# Substitutions in a minibinder against a Mesonia ABC transport protein

The target is a putative ABC transport system ATP-binding protein from Mesonia.

Target sequence: MIQTKNLEFSYHSKNGMKFPDISLDQEEDLVIIGDSGKGKTTLLKLLSLLLKPLSGEIFINNTAIHTFSEREKDNFRRKHIGLVFQKSNFIQSLSLIENIQAKILFSKSKVESSAIKTILEDLGIADLMHQRMFALSEGQKQRASIALAVINNPSIILADEPTSSLDDTNSRKVINLLKATAKRSGSNLILVTHDKRIVPEFSKMIEL

Starting binder sequence: MYEKFKKLVKELEKLAKKMDDKEAIEAALFFLRKFEKLIENGEISDEDLEKIIKLIEKYIEKVEKKYQ

Structure prediction before any mutation:
Amino acid sequence: MIQTKNLEFSYHSKNGMKFPDISLDQEEDLVIIGDSGKGKTTLLKLLSLLLKPLSGEIFINNTAIHTFSEREKDNFRRKHIGLVFQKSNFIQSLSLIENIQAKILFSKSKVESSAIKTILEDLGIADLMHQRMFALSEGQKQRASIALAVINNPSIILADEPTSSLDDTNSRKVINLLKATAKRSGSNLILVTHDKRIVPEFSKMIEL
Amino acid sequence: MYEKFKKLVKELEKLAKKMDDKEAIEAALFFLRKFEKLIENGEISDEDLEKIIKLIEKYIEKVEKKYQ
């Protein structure tokens, strides 16, 4: 369950941003739409505790996460937040499995090898496990990004323009994959996009 | 950046000798030795090296904070 109240943010004192309130029940999904520069990515960064709000409140499972110390924020992100960003953050010279291992090791996460294989099979990229990331197609890299986001079994998946480089058919496949992945893990899904065509696929919508 | 990478690996080696969860730190060191070989072979871009340096820095912070 995710709730926000009166969220405000400013990169500069002049250009404050006010965001609509969010209310998501367990396992509901949300699409946030808007043109470039309307604050979609800023809102995701506020929800992931990568930015501190100027004012307002953020509650996840009735816990006021906007009040967390920096240590508490880091711990919460590691355990509960899966991020799918538009830009891939892979180490291109390493294989898919080596990138996953690096995330697990350096985040101090515990993930069983069987869970890794299951996630990669569900995403249709298990046969690419030992290939270097630079050899993967953009669609395969996108599926790998989803794998990294969910490997720690988060309660919230936040996706920032995950289909911006894809055609309509592949965009629908990625959206369906994200929704199915969130449902299997019992996670809330919040996706930001400028693509209004996918709005009917989501239970709730906010326009910025 | 390679000199910074080597300095961070050395720092992590020192932490492994001091910390209670040295098995986790040793696993991270084993991974970094593999990455070091790729750097020596000229197989690593500056962008990739920067990514791994940031990972090590954040990891060291987490290890030291747990010790408090």

All structures and binding outcomes here are computed predictions, and none has been measured.

## Helix 3 and the loop before it

The binder's L55, in helix 3, rests against the target's F106. Is L55H predicted to make the binder stickier? No, less sticky, and the variant has no reliable modelled pose. A rigid, polar ring may fit poorly where leucine lies.

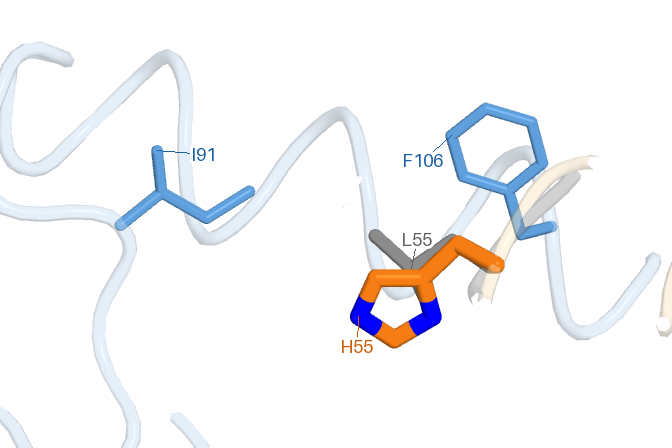
L55H near the target's I91 and F106, with the old side chain gray, the new one orange and target residues blue. Each close-up shows one of several predicted models, with close polar atoms joined by dashes; some don't hold up in repeat predictions, and the text doesn't count them.

The binder's loop residue I44 only grazes the target's S93. Does I44H confer improved recognition in the model? Yes, predicted recognition improves, and this variant becomes the current lead. Histidine also just grazes S93, so the contacts do not explain the gain.

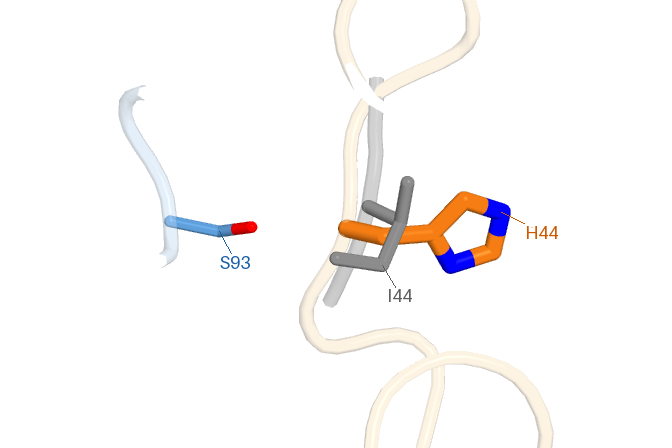
I44H beside the target's S93.

K51, in the binder's helix 3, lies against the target's N89 and I91 and hydrogen-bonds to the backbone of F90. Is K51I expected to enhance or reduce affinity? Neither, so the lead stands. Isoleucine keeps the packing but loses the hydrogen bond, and the binder's F31 loses contact with the target's E98. Both lost contacts appear dispensable.

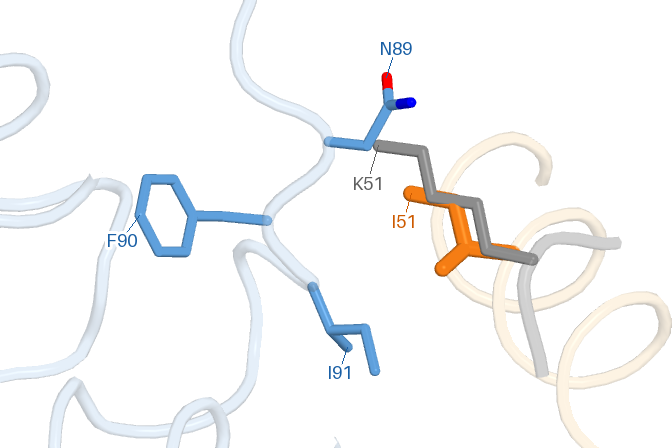
K51I with the target's N89, F90 and I91.

## Helices 2 and 3 across the target's face

The binder's D48 sits against the target's I91 and Q92, hydrogen-bonding to S93 and the backbone of Q92 and S93. Its Y59, further along helix 3, lies on the target's F106 and K108. Would you expect D48L with Y59R to help engagement? No, it should hinder it severely, and no reliable pose emerges. Leucine cannot make aspartate's side-chain hydrogen bonds, and arginine brings positive charge toward K108. Either could be responsible.

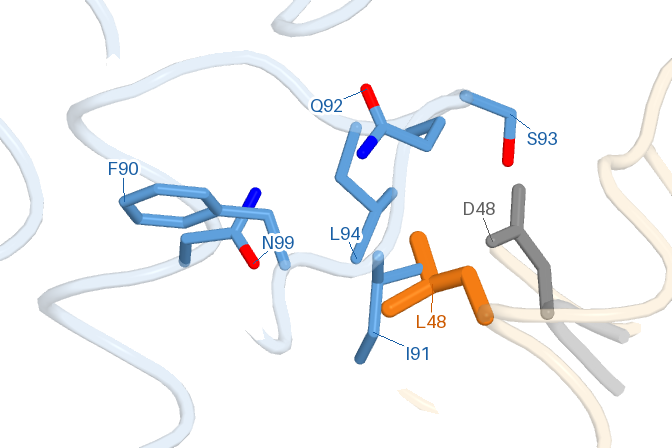
D48L laid onto the earlier design's pose, beside the target's loop from F90 to L94 and N99.

F35, in the binder's helix 2, touches the target's L94, while Y59 covers F106 and K108. For predicted binding, is F35Y with Y59V an upgrade or a downgrade? A steep downgrade, with the placement uncertain. Tyrosine adds a hydroxyl at a nonpolar contact and valine has far less reach than the ring it replaces, but their effects cannot be separated.

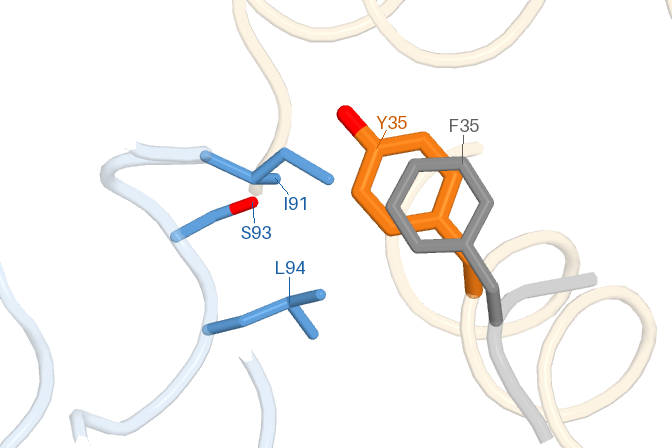
F35Y near the target's I91, S93 and L94.

The binder's F31, also in helix 2, spans the target's L94, E98, A102, L105 and F106. F35 touches L94, and the binder's loop residue E43 forms a salt bridge with the target's R132. With F31K, F35M and E43D, is the variant predicted to hold on as well as before? No, far less well, and it finds no dependable pose. Putting a charge on a largely nonpolar patch is a plausible cause, although losing the ring at 35 or shortening the acid at 43 could contribute.

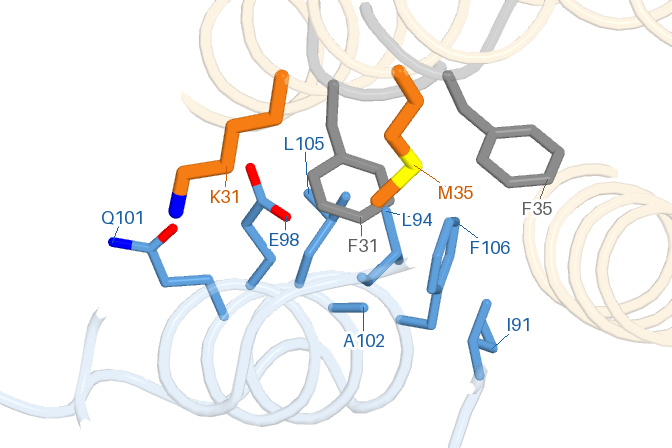
F31K and F35M facing target residues including L94, E98, A102, L105 and F106.

F35 and Y59 present the binder's aromatic rings to the target's L94 and to F106 and K108, respectively. Is F35S with Y59T predicted to make the binder stickier? No, much less sticky, and the model cannot place it with confidence. Two small polar side chains probably leave too little packing surface, though neither is tested alone.

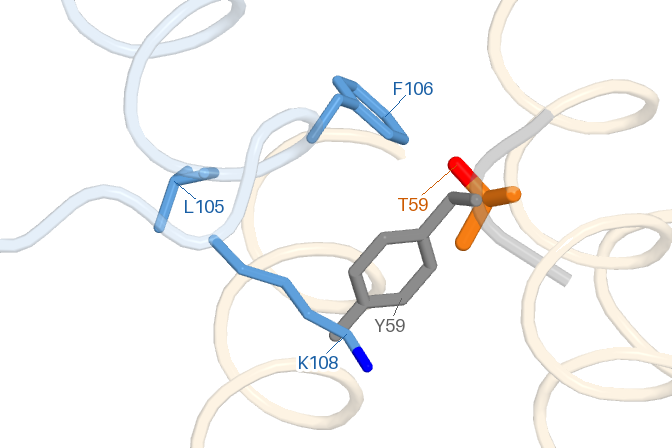
Y59T near the target's L105, F106 and K108.

The binder's L38, in helix 2, brushes the target's S93, L94 and R132, and K62, in helix 3, brushes F106 and S107. Does L38V with K62R improve modelled recognition? No, it is essentially unaffected, and the lead stays. V38 only skims S93. R62 gains a salt bridge with the target's D74 and a hydrogen bond to the backbone of F106, but presses against the positive R78, which may cancel the benefit.

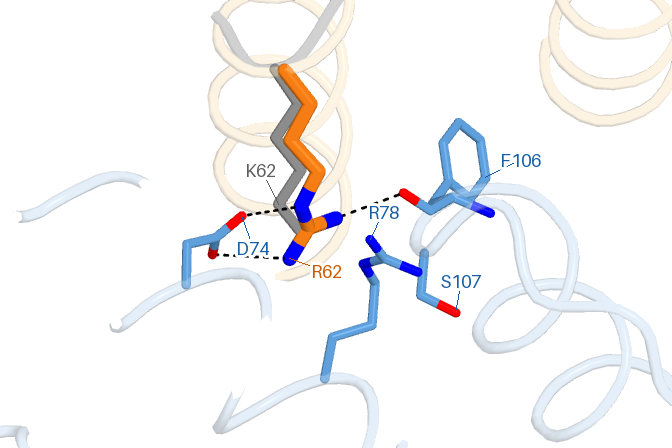
K62R among the target's D74, R78, F106 and S107.

## Around the target's F106

The binder's Y59 lies against the target's F106 and K108. Is Y59W, on its own, expected to enhance or reduce affinity? It is expected to reduce it sharply, and no trustworthy pose is found. Being aromatic is evidently not enough. Together with the earlier variants at 59, this suggests that tyrosine's particular size and shape matter.

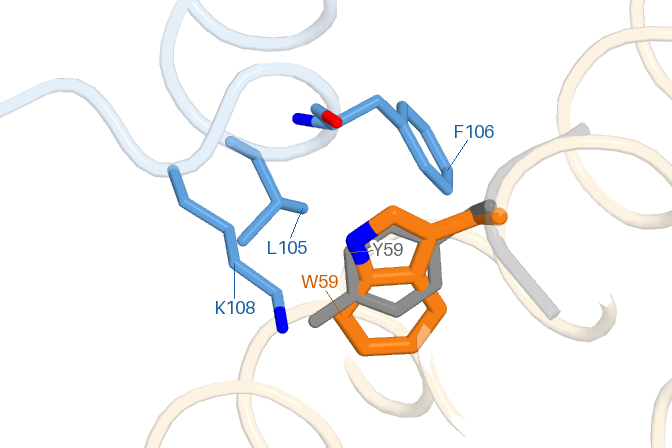
Y59W beside the target's L105, F106 and K108.

A28, in the binder's helix 2, touches the target's F106 with its methyl group. Would you expect A28L to help engagement? Yes, it should help, and this variant becomes the current lead. L28 meets F106 and the binder's I56 now does too, while its F31 and L32 lose that contact. The larger nonpolar side chain probably settles the ring into a better fit.

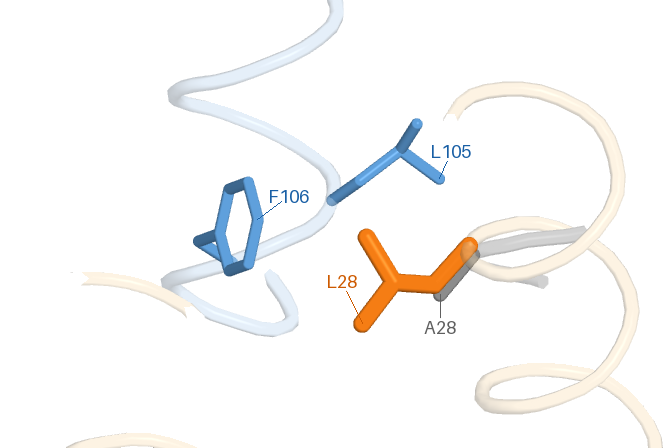
A28L next to the target's L105 and F106.

The binder's L55 still contacts the target's F106. For predicted binding, is L55F an upgrade or a downgrade? A downgrade, so leucine stays. Phenylalanine reaches the target's I91 as well as F106, but the extra contact does not pay. As with histidine, a ring may be the wrong shape here.

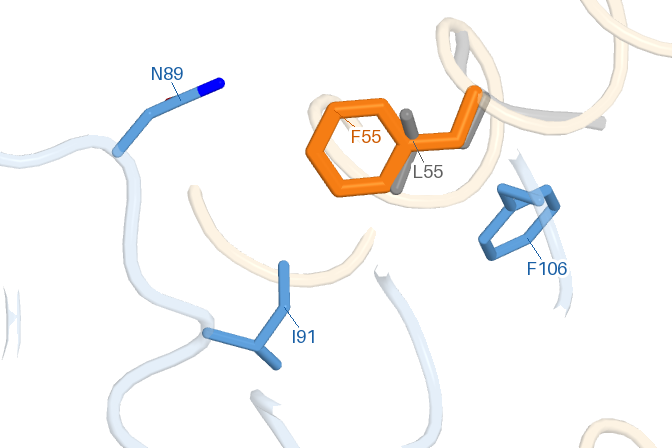
L55F with the target's N89, I91 and F106.

## Along helix 3 and out to the interface edges

K65 and K66, near the end of the binder's helix 3, make no lasting target contact. With K65R and K66E, is the variant predicted to hold on as well as before? Yes, and even better, making it the current lead. R65 touches the target's E70 and forms a salt bridge with D74, despite the nearby positive R77. E66 lies against the target's R71 and pairs with K108. Better charge matching is the likely reason, with the credit belonging to the pair.

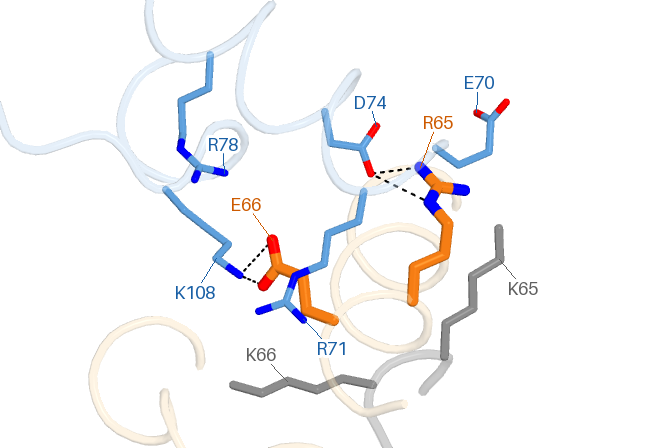
K65R and K66E among the target's E70, R71, D74, R78 and K108.

The binder's I52 nestles against the target's I91. Is I52W predicted to make the binder stickier? No, far less sticky, and the lead stands. Tryptophan still touches I91 but finds no new partner, and its bulk may disturb the fit around this target loop.

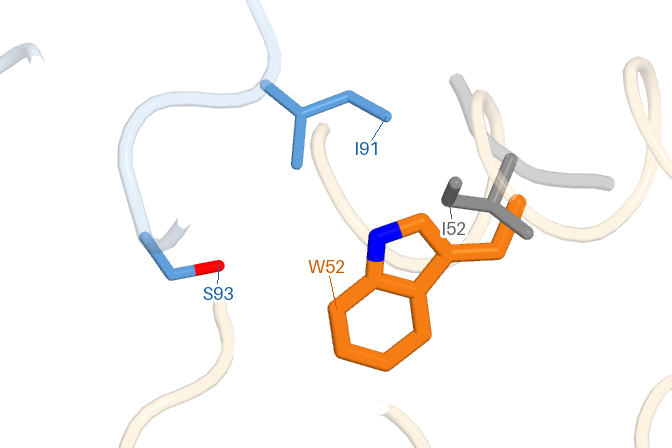
I52W near the target's I91 and S93.

The binder's L55 remains against the target's F106. Does L55K improve modelled recognition? No, it is about the same, and leucine is kept. Lysine also lies on F106, presumably using its hydrocarbon stem. That fits a position that accepts aliphatic chains more readily than rings.

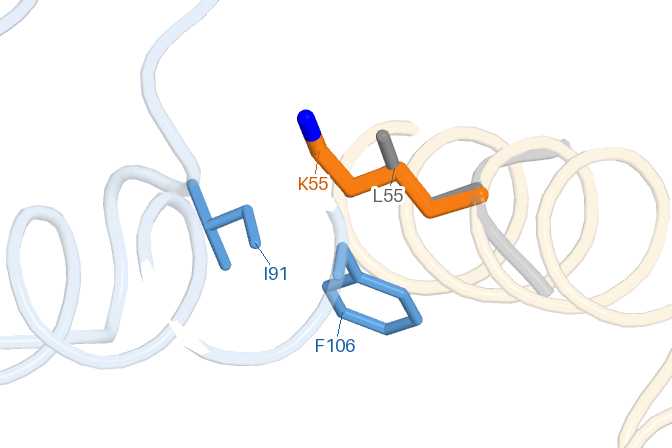
L55K beside the target's I91 and F106.

The binder's K7, in helix 1, has no stable target contact. Its L38 grazes the target's L94, and K51 touches N89 and hydrogen-bonds to the backbone of F90. Is combining K7R, L38R and K51I expected to enhance or reduce affinity? Neither, and none is carried forward. R7 makes no steady contact, and I51 keeps only N89. R38 meets L94, hydrogen-bonds to the backbone of S93 and forms a salt bridge with E98. Its closeness to the target's positive R132, or the lost bond at 51, may offset these gains.

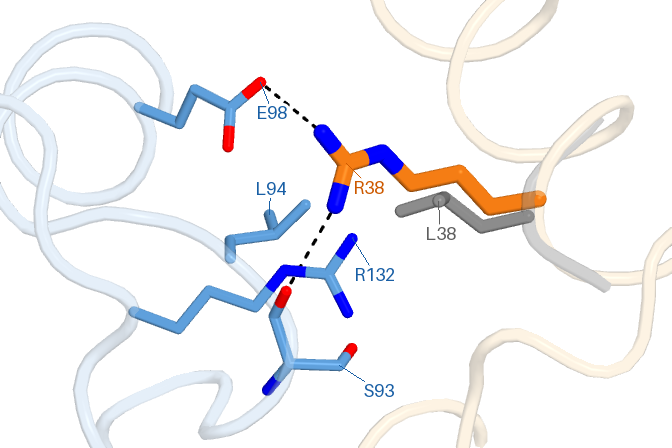
L38R with the target's S93, L94, E98 and R132.

In the current lead, L38 grazes the target's L94, H44 grazes S93, and K62 rests on D74. Would you expect L38R, H44I and K62M together to help engagement? Yes, they should help, and all three are kept. R38 again bonds to the backbone of S93 and pairs with E98, this time without crowding R132. The restored I44 sits against S93, and M62 lies on D74 and K108. The binder's F31 also gains the target's Q101, and its S45 backbone hydrogen-bonds to S93. A closer fit around S93 and less positive charge near K108 may both help, but no substitution is isolated.

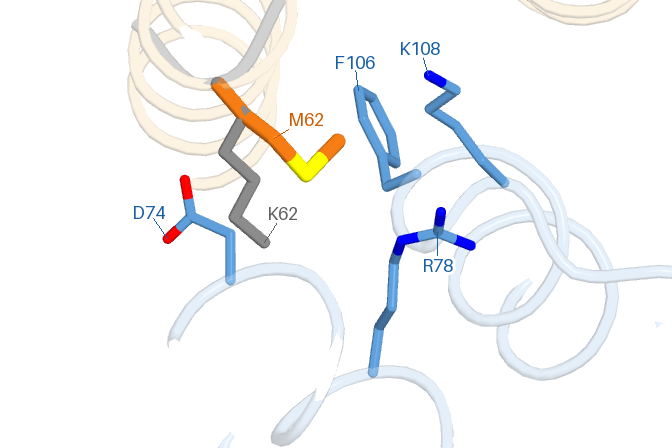
K62M among the target's D74, R78, F106 and K108.

## What this target wants from a binder

That last variant is the best overall. It carries A28L, L38R, K62M, K65R and K66E, has a confidently modelled interface, and is predicted to bind far better than the starting design.

Final binder sequence: MYEKFKKLVKELEKLAKKMDDKEAIEALLFFLRKFEKRIENGEISDEDLEKIIKLIEKYIEMVEREYQ

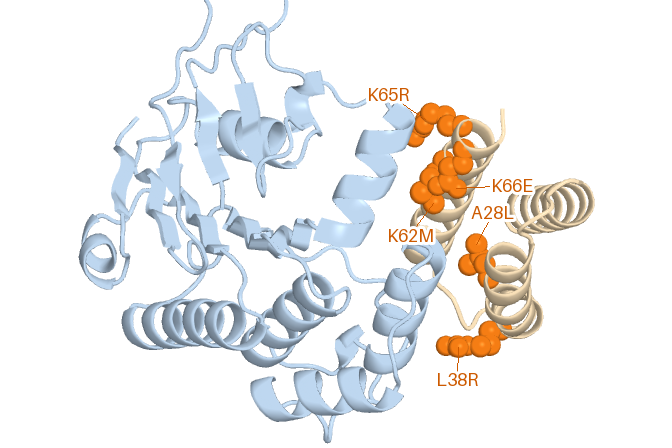
The final complex, with the target pale blue, the binder pale orange and side chains that differ from the start as orange spheres.

The predictions favor closely fitted packing around the target's F106, supplied by the binder's L28, I56, Y59 and an aliphatic chain at 55. They favor keeping F31 against the target's Q101, A102 and L105, and F35 against L94 and E98, though these two are only ever changed in combination.

At the target's loop from I91 to S93, the favored arrangement is a compact I52 and the hydrogen-bonding D48, again without a test of D48 alone. Binder position 51 tolerates lysine or isoleucine, and 44 shows no consistent preference. At the edges, the predictions favor complementary charges, with the binder's R38 facing E98, R65 facing D74 and E66 facing K108, alongside a neutral M62.

They disfavor tryptophan at 52 or 59, rings at 55, and combinations that replace F31, F35, D48 or Y59. Extra contacts alone do not guarantee better predicted binding, particularly when a new salt bridge brings like charges together.